# Shaping a nanobody to a helical surface of a DUF982 protein

A binder at this site has to cover exposed aromatic and aliphatic side chains while accommodating the acidic groups and backbone carbonyls around them. The target is a DUF982 domain-containing protein from Ensifer, and the site lies on its helices and a connecting loop. Every structure and binding outcome described here is a computational prediction, not a measurement.

Target sequence: MVESWNKCVIISLPELDGAQIVWTPNKATVLLGENWPAASGVAYFDAVDKCSDAMVGTYPWEQVRVAFIAAIAEAKVTRLR

Starting nanobody: EVQLVESGGGLVQPGGSLRLSCAASGSIEDIDLVAWYRQAPGKGRELVAGINKSGTTPYADSVKGRFTISRDNAKNTLYLQMNSLRPEDTAVYYCAFMKFVAPLAGFLFYWGQGTLVTVSS

In silico complex, binder last:
């Protein structure tokens, strides 16, 4: 069974060393919870909600990736891929 | 633990106003995010308004200028003032308190039972 997105998302966060390679809702959730910019908006809340649902199997993982990318764009987080 | 009780829903005509309340019990000092979500019949849950850790209050585009989220920390209560209500605002409204439980569990959501808002002529 597939345990990851079809394509990763690669970002750089100011508080973390090196690029963060994100293949899963689990990794996305950790970044959203521990390392995300404090002044986040609607896309952030949407990504948090969808990641939570995906981790319990109630939301499609590929659509979480879309929500995560929207949160990246909203927060002006540097996206490398 | 956090327990949430919503109130203030009801039937209202288009253009009317309602104020939703969400009374929280327990320790809200550990809560990272608070928000109102809504769910219309046959649709997915959507954010209406939130308060993030910085105190910034994002709103869904569909409610900007009409709804105001606020919080009274002395009363442990989250509010949603809804003005200029439209039939499209008809939904069950849920308050949510969210705690990040690193590293294994992600976000723990505390939900109220919901309060129905019906906007109809």
């Amino acid at each position: 069974m597939v345990e990851s997105w079809n394509k990763c998302v690669i970002i750089s966060l100011p508080e973390l060393d090196g690029a963060q390679i994100v293949w899963t809702p689990n990794k996305a959730t950790v970044l959203l919870g521990e390392n995300w910019p404090a002044a986040s908006g609607v896309a952030y809340f949407d990504a948090v909600d969808k990641c939570s649902d995906a981790m319990v199997g109630t939301y499609p993982w590929e659509q979480v990736r879309v929500a995560f990318i929207a949160a990246i764009a909203e927060a002006k987080v540097t996206r490398l891929r | 633990e956090v327990q949430l009780v919503e109130s203030g829903g009801g039937l209202v005509q288009p253009g009317g106003s309602l104020r939703l309340s969400c009374a929280a019990s327990g320790s809200i000092e550990d809560i990272d995010l608070v928000a109102w979500y809504r769910q219309a019949p046959g649709k997915g849950r959507e954010l209406v308004a939130g308060i993030n850790k910085s105190g910034t209050t994002p709103y869904a585009d569909s409610v900007k200028g009409r709804f105001t989220i606020s919080r009274d920390n002395a009363k442990n209560t989250l509010y949603l003032q809804m003005n200029s209500l439209r039939p499209e605002d008809t939904a069950v409204y849920y308050c949510a308190f969210m705690k990040f439980v690193a590293p294994l569990a992600g976000f723990l959501f505390y939900w109220g039972q919901g309060t129905l808002v019906t906007v109809s002529s």

Residues are numbered sequentially along each chain, not by an antibody scheme. Initially, the binder's L33, A35, L47 and M98 surround target F45, and its framework R45 forms salt bridges with target D49 and D53. CDR2 meets the target loop, while CDR3 lies against the helices. Each variant is built on the running best and compared with it.

## F100Y

Binder F100, in CDR3, rests against target T29, V30, G33 and E34. With tyrosine here, the design is predicted to bind better and becomes the running best. Y100 stays on G33 and E34 and hydrogen-bonds to E34, while binder F107 picks up target T29. The hydroxyl probably gives the acidic side chain a partner without sacrificing the ring.

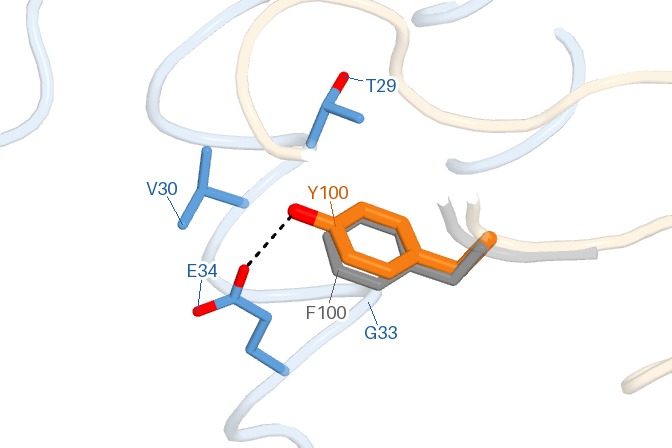
F100Y beside target T29, V30, G33 and E34, with the old side chain gray, the new one orange and target residues blue. These views use one predicted model apiece and draw its polar contacts as dashes; the description keeps to bonds found in a majority of the models.

## L33F

In CDR1, L33 contacts target Y44 and F45. Phenylalanine makes no clear predicted difference, so leucine stays. The ring touches only F45, and binder A35 and L47 lose that residue, while binder N52 loses its bond to the target S40 backbone. The extra bulk seems to rearrange the packing without improving it.

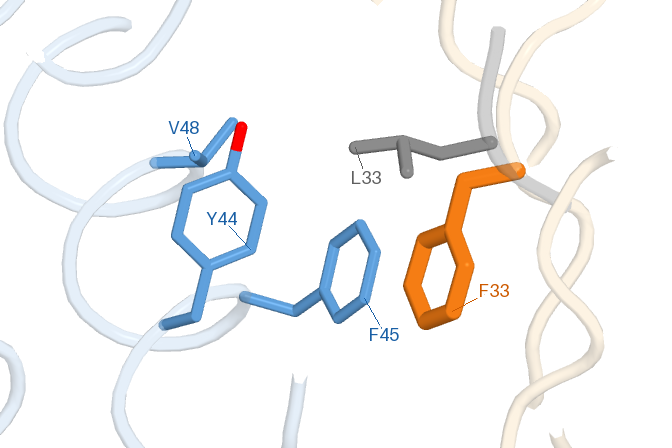
L33F with target Y44, F45 and V48.

## Y100R

Arginine replaces the tyrosine that lies on target G33 and bonds to E34. The calculation disfavors this change, and it is dropped. R100 bonds to the G33 backbone but forms no salt bridge with E34, and binder F107 loses target T29 and L32. A flexible cation appears to be a poor substitute for the ring, even beside an acid.

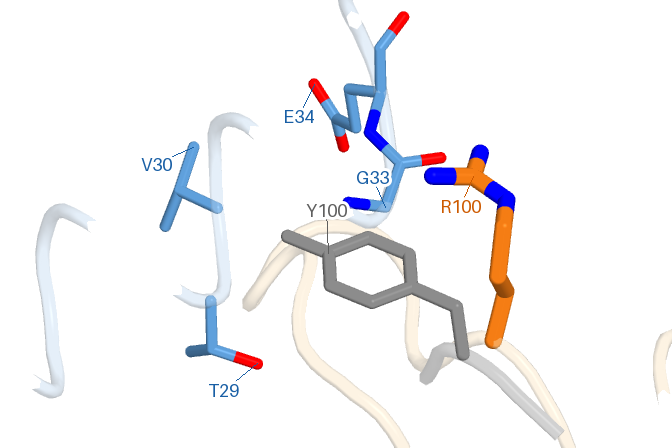
Y100R with target T29, V30, G33 and E34.

## L104F

CDR3 residue L104 only grazes target N26 and M55. Predicted binding is essentially unchanged with phenylalanine, which is not kept. The ring remains just as peripheral, and binder P58 loses contact with target V42.

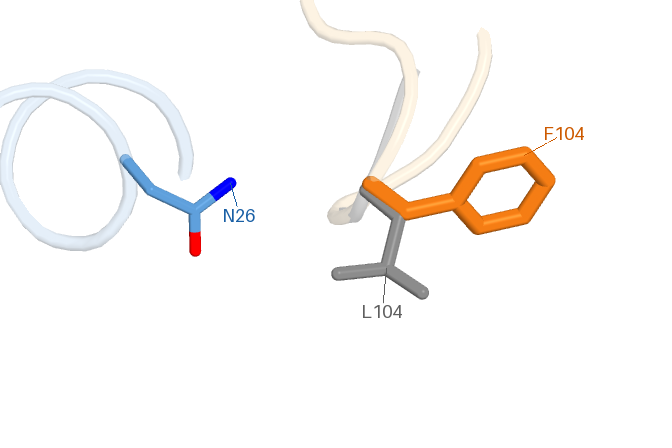
L104F near target N26.

## G50V and F107M

G50, in CDR2, lies at the fringe of target F45, whereas F107, in CDR3, covers target T29, L32, G33 and V48. The predicted effect of changing both is strongly negative, and the pair is rejected. No reliable binding geometry emerges. Crowding by valine, loss of the aromatic ring, or both could be responsible.

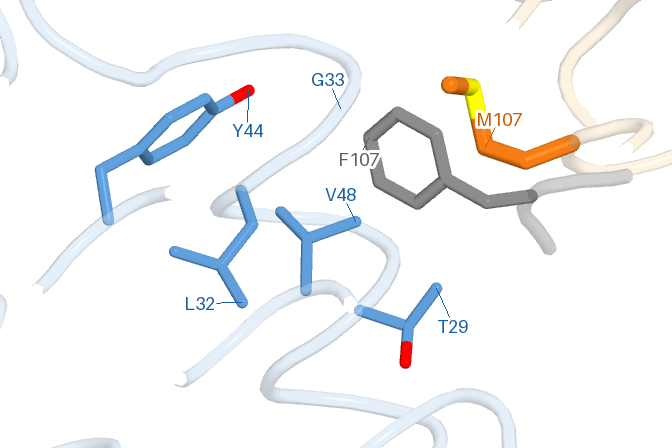
F107M, laid onto the earlier design's pose, with target T29, L32, G33 and V48.

## G50T

Here the glycine near target F45 changes alone, to threonine. This is expected to hurt binding, so glycine remains. T50 makes contact with F45, but binder P58 loses target V42 and F45, suggesting that the branched side chain gains its place at a neighbor's expense.

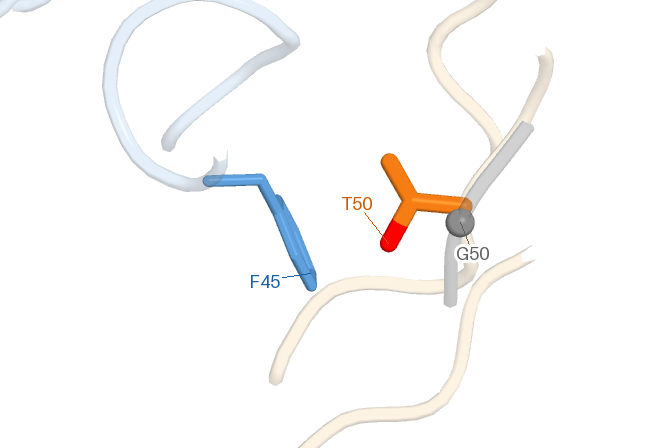
G50T beside target F45.

## I51L and G106N

I51, in CDR2, hardly reaches target F45, and G106, in CDR3, skims target T29 and M55. Together the changes are neutral in the calculation, and neither is retained. L51 stays marginal and N106 settles against M55, while binder N52 loses target F45 and its bond to the S40 backbone. These shifts may offset each other.

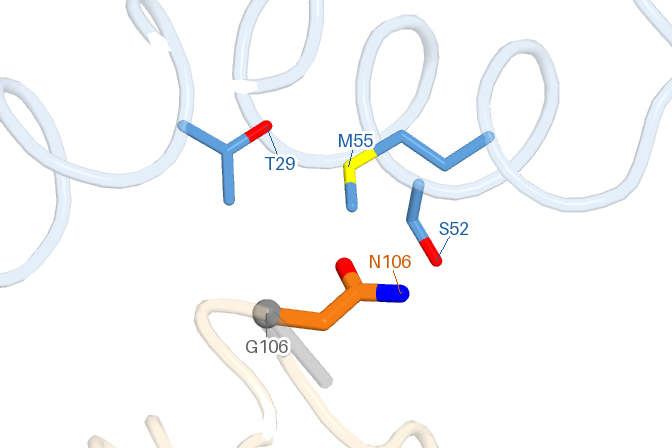
G106N with target T29, S52 and M55.

## P58R

P58, in CDR2, sits against target G41, V42 and F45. The arginine variant is predicted to bind worse and is set aside. R58 keeps G41 and bonds to the target S40 backbone, but gives up V42 and F45, and binder N52 loses its own bond to S40. The long, charged side chain probably suits this close approach poorly.

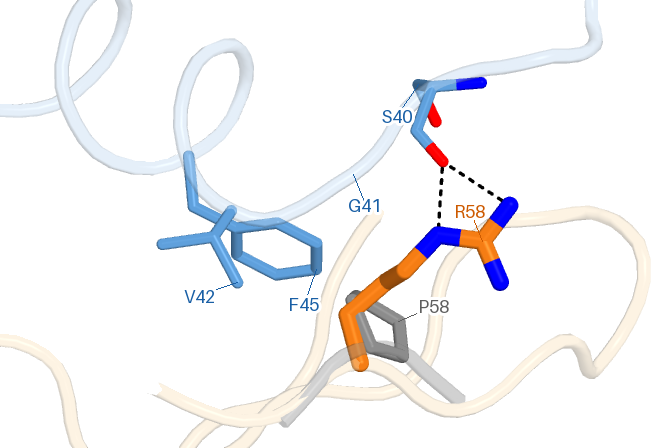
P58R with target S40, G41, V42 and F45.

## G106S

Serine replaces the glycine at the edge of target T29 and M55. The calculation favors the change, which joins F100Y in the running best. S106 touches the target as lightly as glycine did, so contacts do not explain the gain. Reduced flexibility of CDR3 is one possibility.

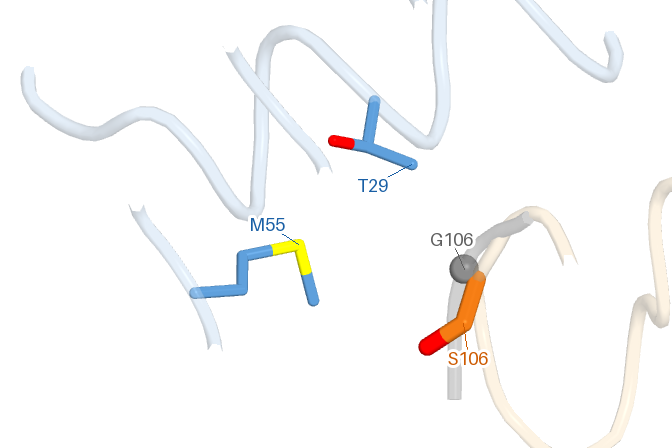
G106S near target T29 and M55.

## Y100V

The tyrosine contacting target G33 and E34 now becomes valine. The variant is predicted to bind far worse, and tyrosine stays. V100 touches only G33, leaving E34 without its packing and hydrogen bond. Valine apparently lacks both the reach and the polar tip that serve this position.

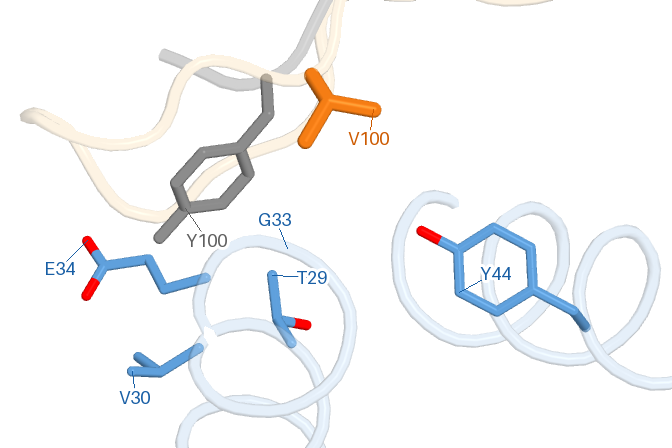
Y100V with target T29, V30, G33 and E34.

## V34F and P58S

V34, in CDR1, has only a glancing contact with target F45, while P58 lies on target G41, V42 and F45. The predicted effect is positive, and both changes are carried forward. F34 remains marginal, and S58 trades V42 and F45 for a hydrogen bond to the G41 backbone. Binder N52 leaves F45 and gains bonds to the backbone of target A38 and A39. A better polar fit to the loop is plausible, although neither change is tested alone.

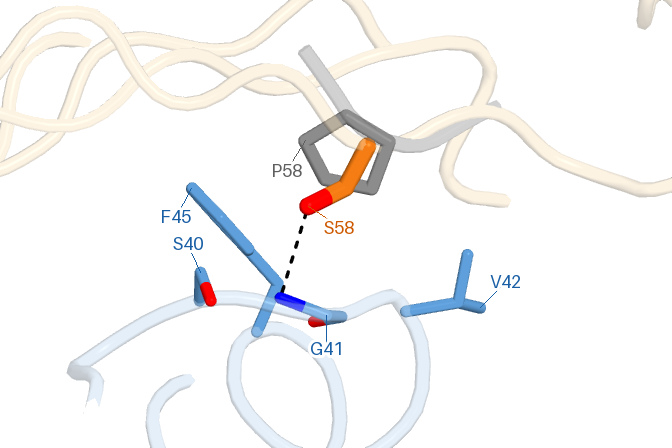
P58S with target S40, G41, V42 and F45.

## A105G

A105, in CDR3, brushes target T29, V30 and M55. Removing its methyl group leaves predicted binding about level, and alanine is retained. G105 is similarly peripheral, now also near target N26, and binder S58 gains contact with target F45 without evident benefit.

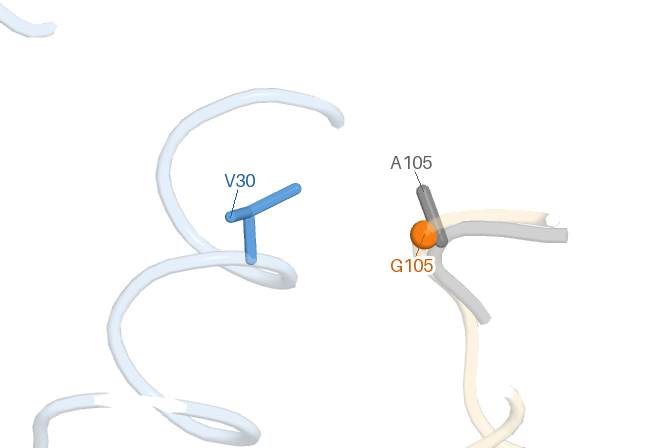
A105G near target V30.

## T56Q

CDR2 residue T56 leans on target S40. Glutamine is expected neither to help nor to hurt, so the running best stands. Q56 keeps the contact, and binder S58 adds a hydrogen bond to S40. Such a bond may be worth little where water competes for the same groups.

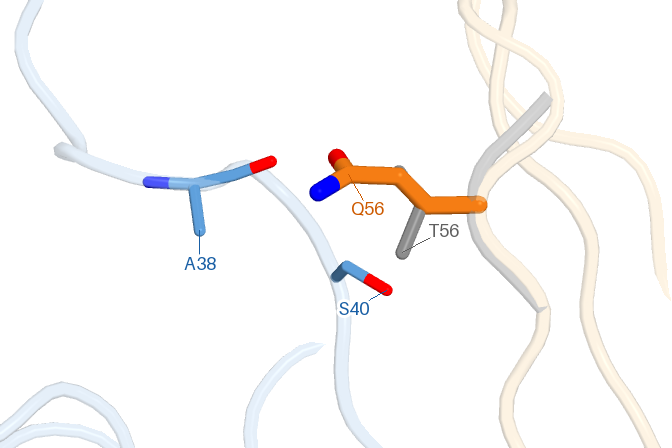
T56Q with target A38 and S40.

## V101A and A105G

Both changes shorten CDR3 side chains: V101 has no persistent target contact, and A105 just reaches target T29, V30 and M55. The calculation shows no clear preference, and neither is adopted. A101 still makes no lasting contact, and G105 behaves as it did alone, so these side chains seem to contribute little.

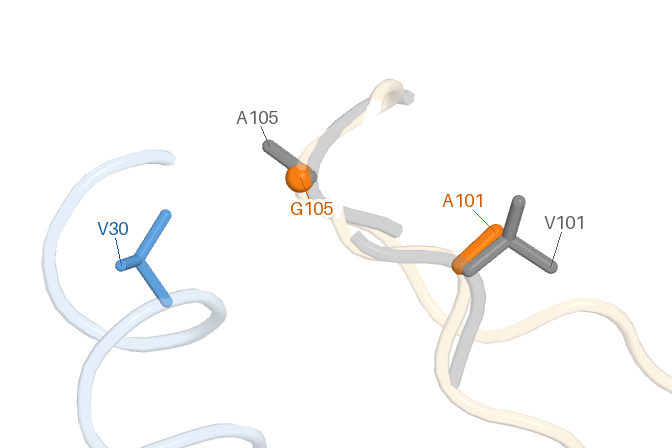
V101A and A105G, with target V30.

## G50S and F109L

G50 borders target F45, and F109, in CDR3, spans target V48, D49 and S52. The pair is strongly disfavored by the calculation and is discarded. S50 bonds to the target G41 backbone, but L109 retains only D49. Lost helix coverage is a likely cost, though position 50 may share the blame, given the threonine result.

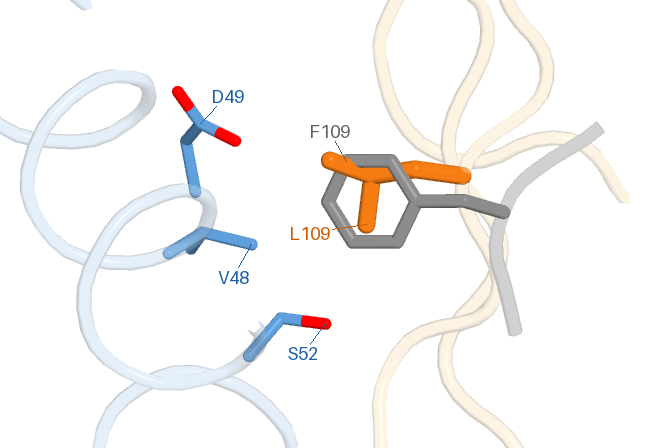
F109L with target V48, D49 and S52.

## S58T

S58 touches target G41 and bonds to its backbone. Threonine is predicted to bind about equally well, and serine is kept. T58 preserves the bond and adds contact with target V42, suggesting that either small hydroxyl side chain fits.

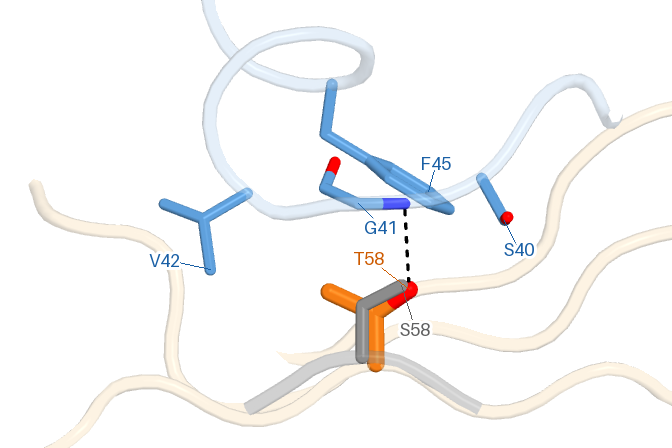
S58T with target S40, G41, V42 and F45.

## F107R

Arginine replaces the ring that covers target T29, L32, G33 and V48. This is expected to hurt binding severely, and it is rejected. The variant has no dependable modelled pose. Placing a charge on this largely nonpolar patch is probably costly, and the result with G50V and F107M is also consistent with a need for the ring.

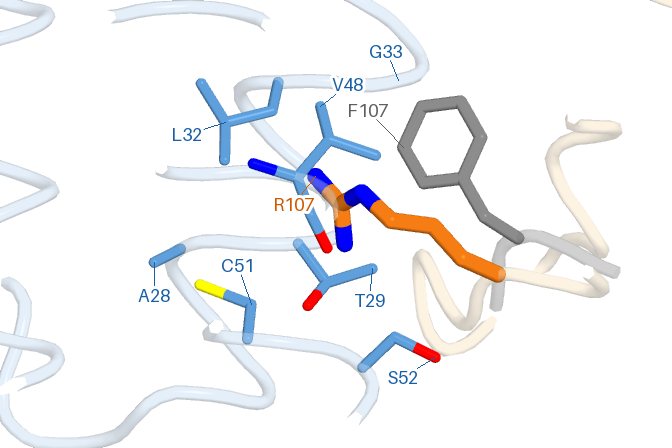
F107R, laid onto the earlier design's pose, with target T29, L32, G33 and V48.

## What this target wants from a binder

The best design combines V34F, P58S, F100Y and G106S. It is predicted to bind far better than the starting nanobody, with a confidently modelled interface.

Final nanobody: EVQLVESGGGLVQPGGSLRLSCAASGSIEDIDLFAWYRQAPGKGRELVAGINKSGTTSYADSVKGRFTISRDNAKNTLYLQMNSLRPEDTAVYYCAFMKYVAPLASFLFYWGQGTLVTVSS

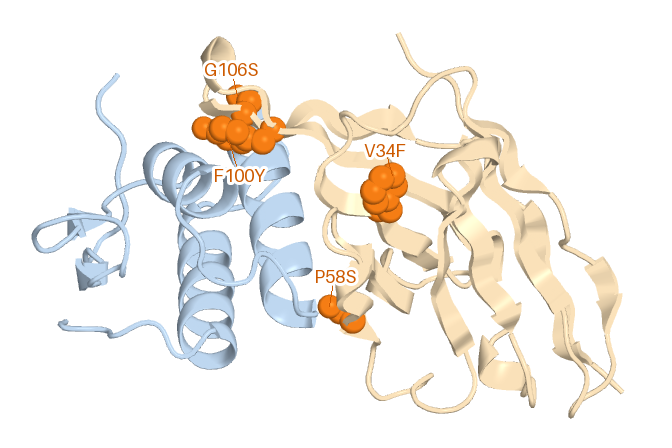
The final complex, with the target pale blue, the binder pale orange and the side chains that differ from the start as orange spheres.

The predictions favor aromatic CDR3 side chains against the helices: tyrosine at 100 to cover target G33 and bond to E34, phenylalanine at 107 over target T29, L32, G33 and V48, and probably phenylalanine at 109 over target V48, D49 and S52. Binder L33, A35, L47 and M98 supply nonpolar packing around target F45, and binder R45 pairs with target D49, although of these only L33 is varied.

At the target loop, the favored arrangement uses short polar side chains to bond to the backbone: binder N52 with target A38 and A39, and serine or threonine at 58 with target G41, here in the presence of binder F34. Serine is preferred to glycine at binder position 106, for reasons the contacts leave open.

The predictions argue against arginine at 58, 100 or 107, and against valine at 100. Glycine is the safest choice at 50, since every variant with a side chain there fares worse, though only threonine is tested alone. The changes tried at 51, 56, 101, 104 and 105 offer no clear predicted gain.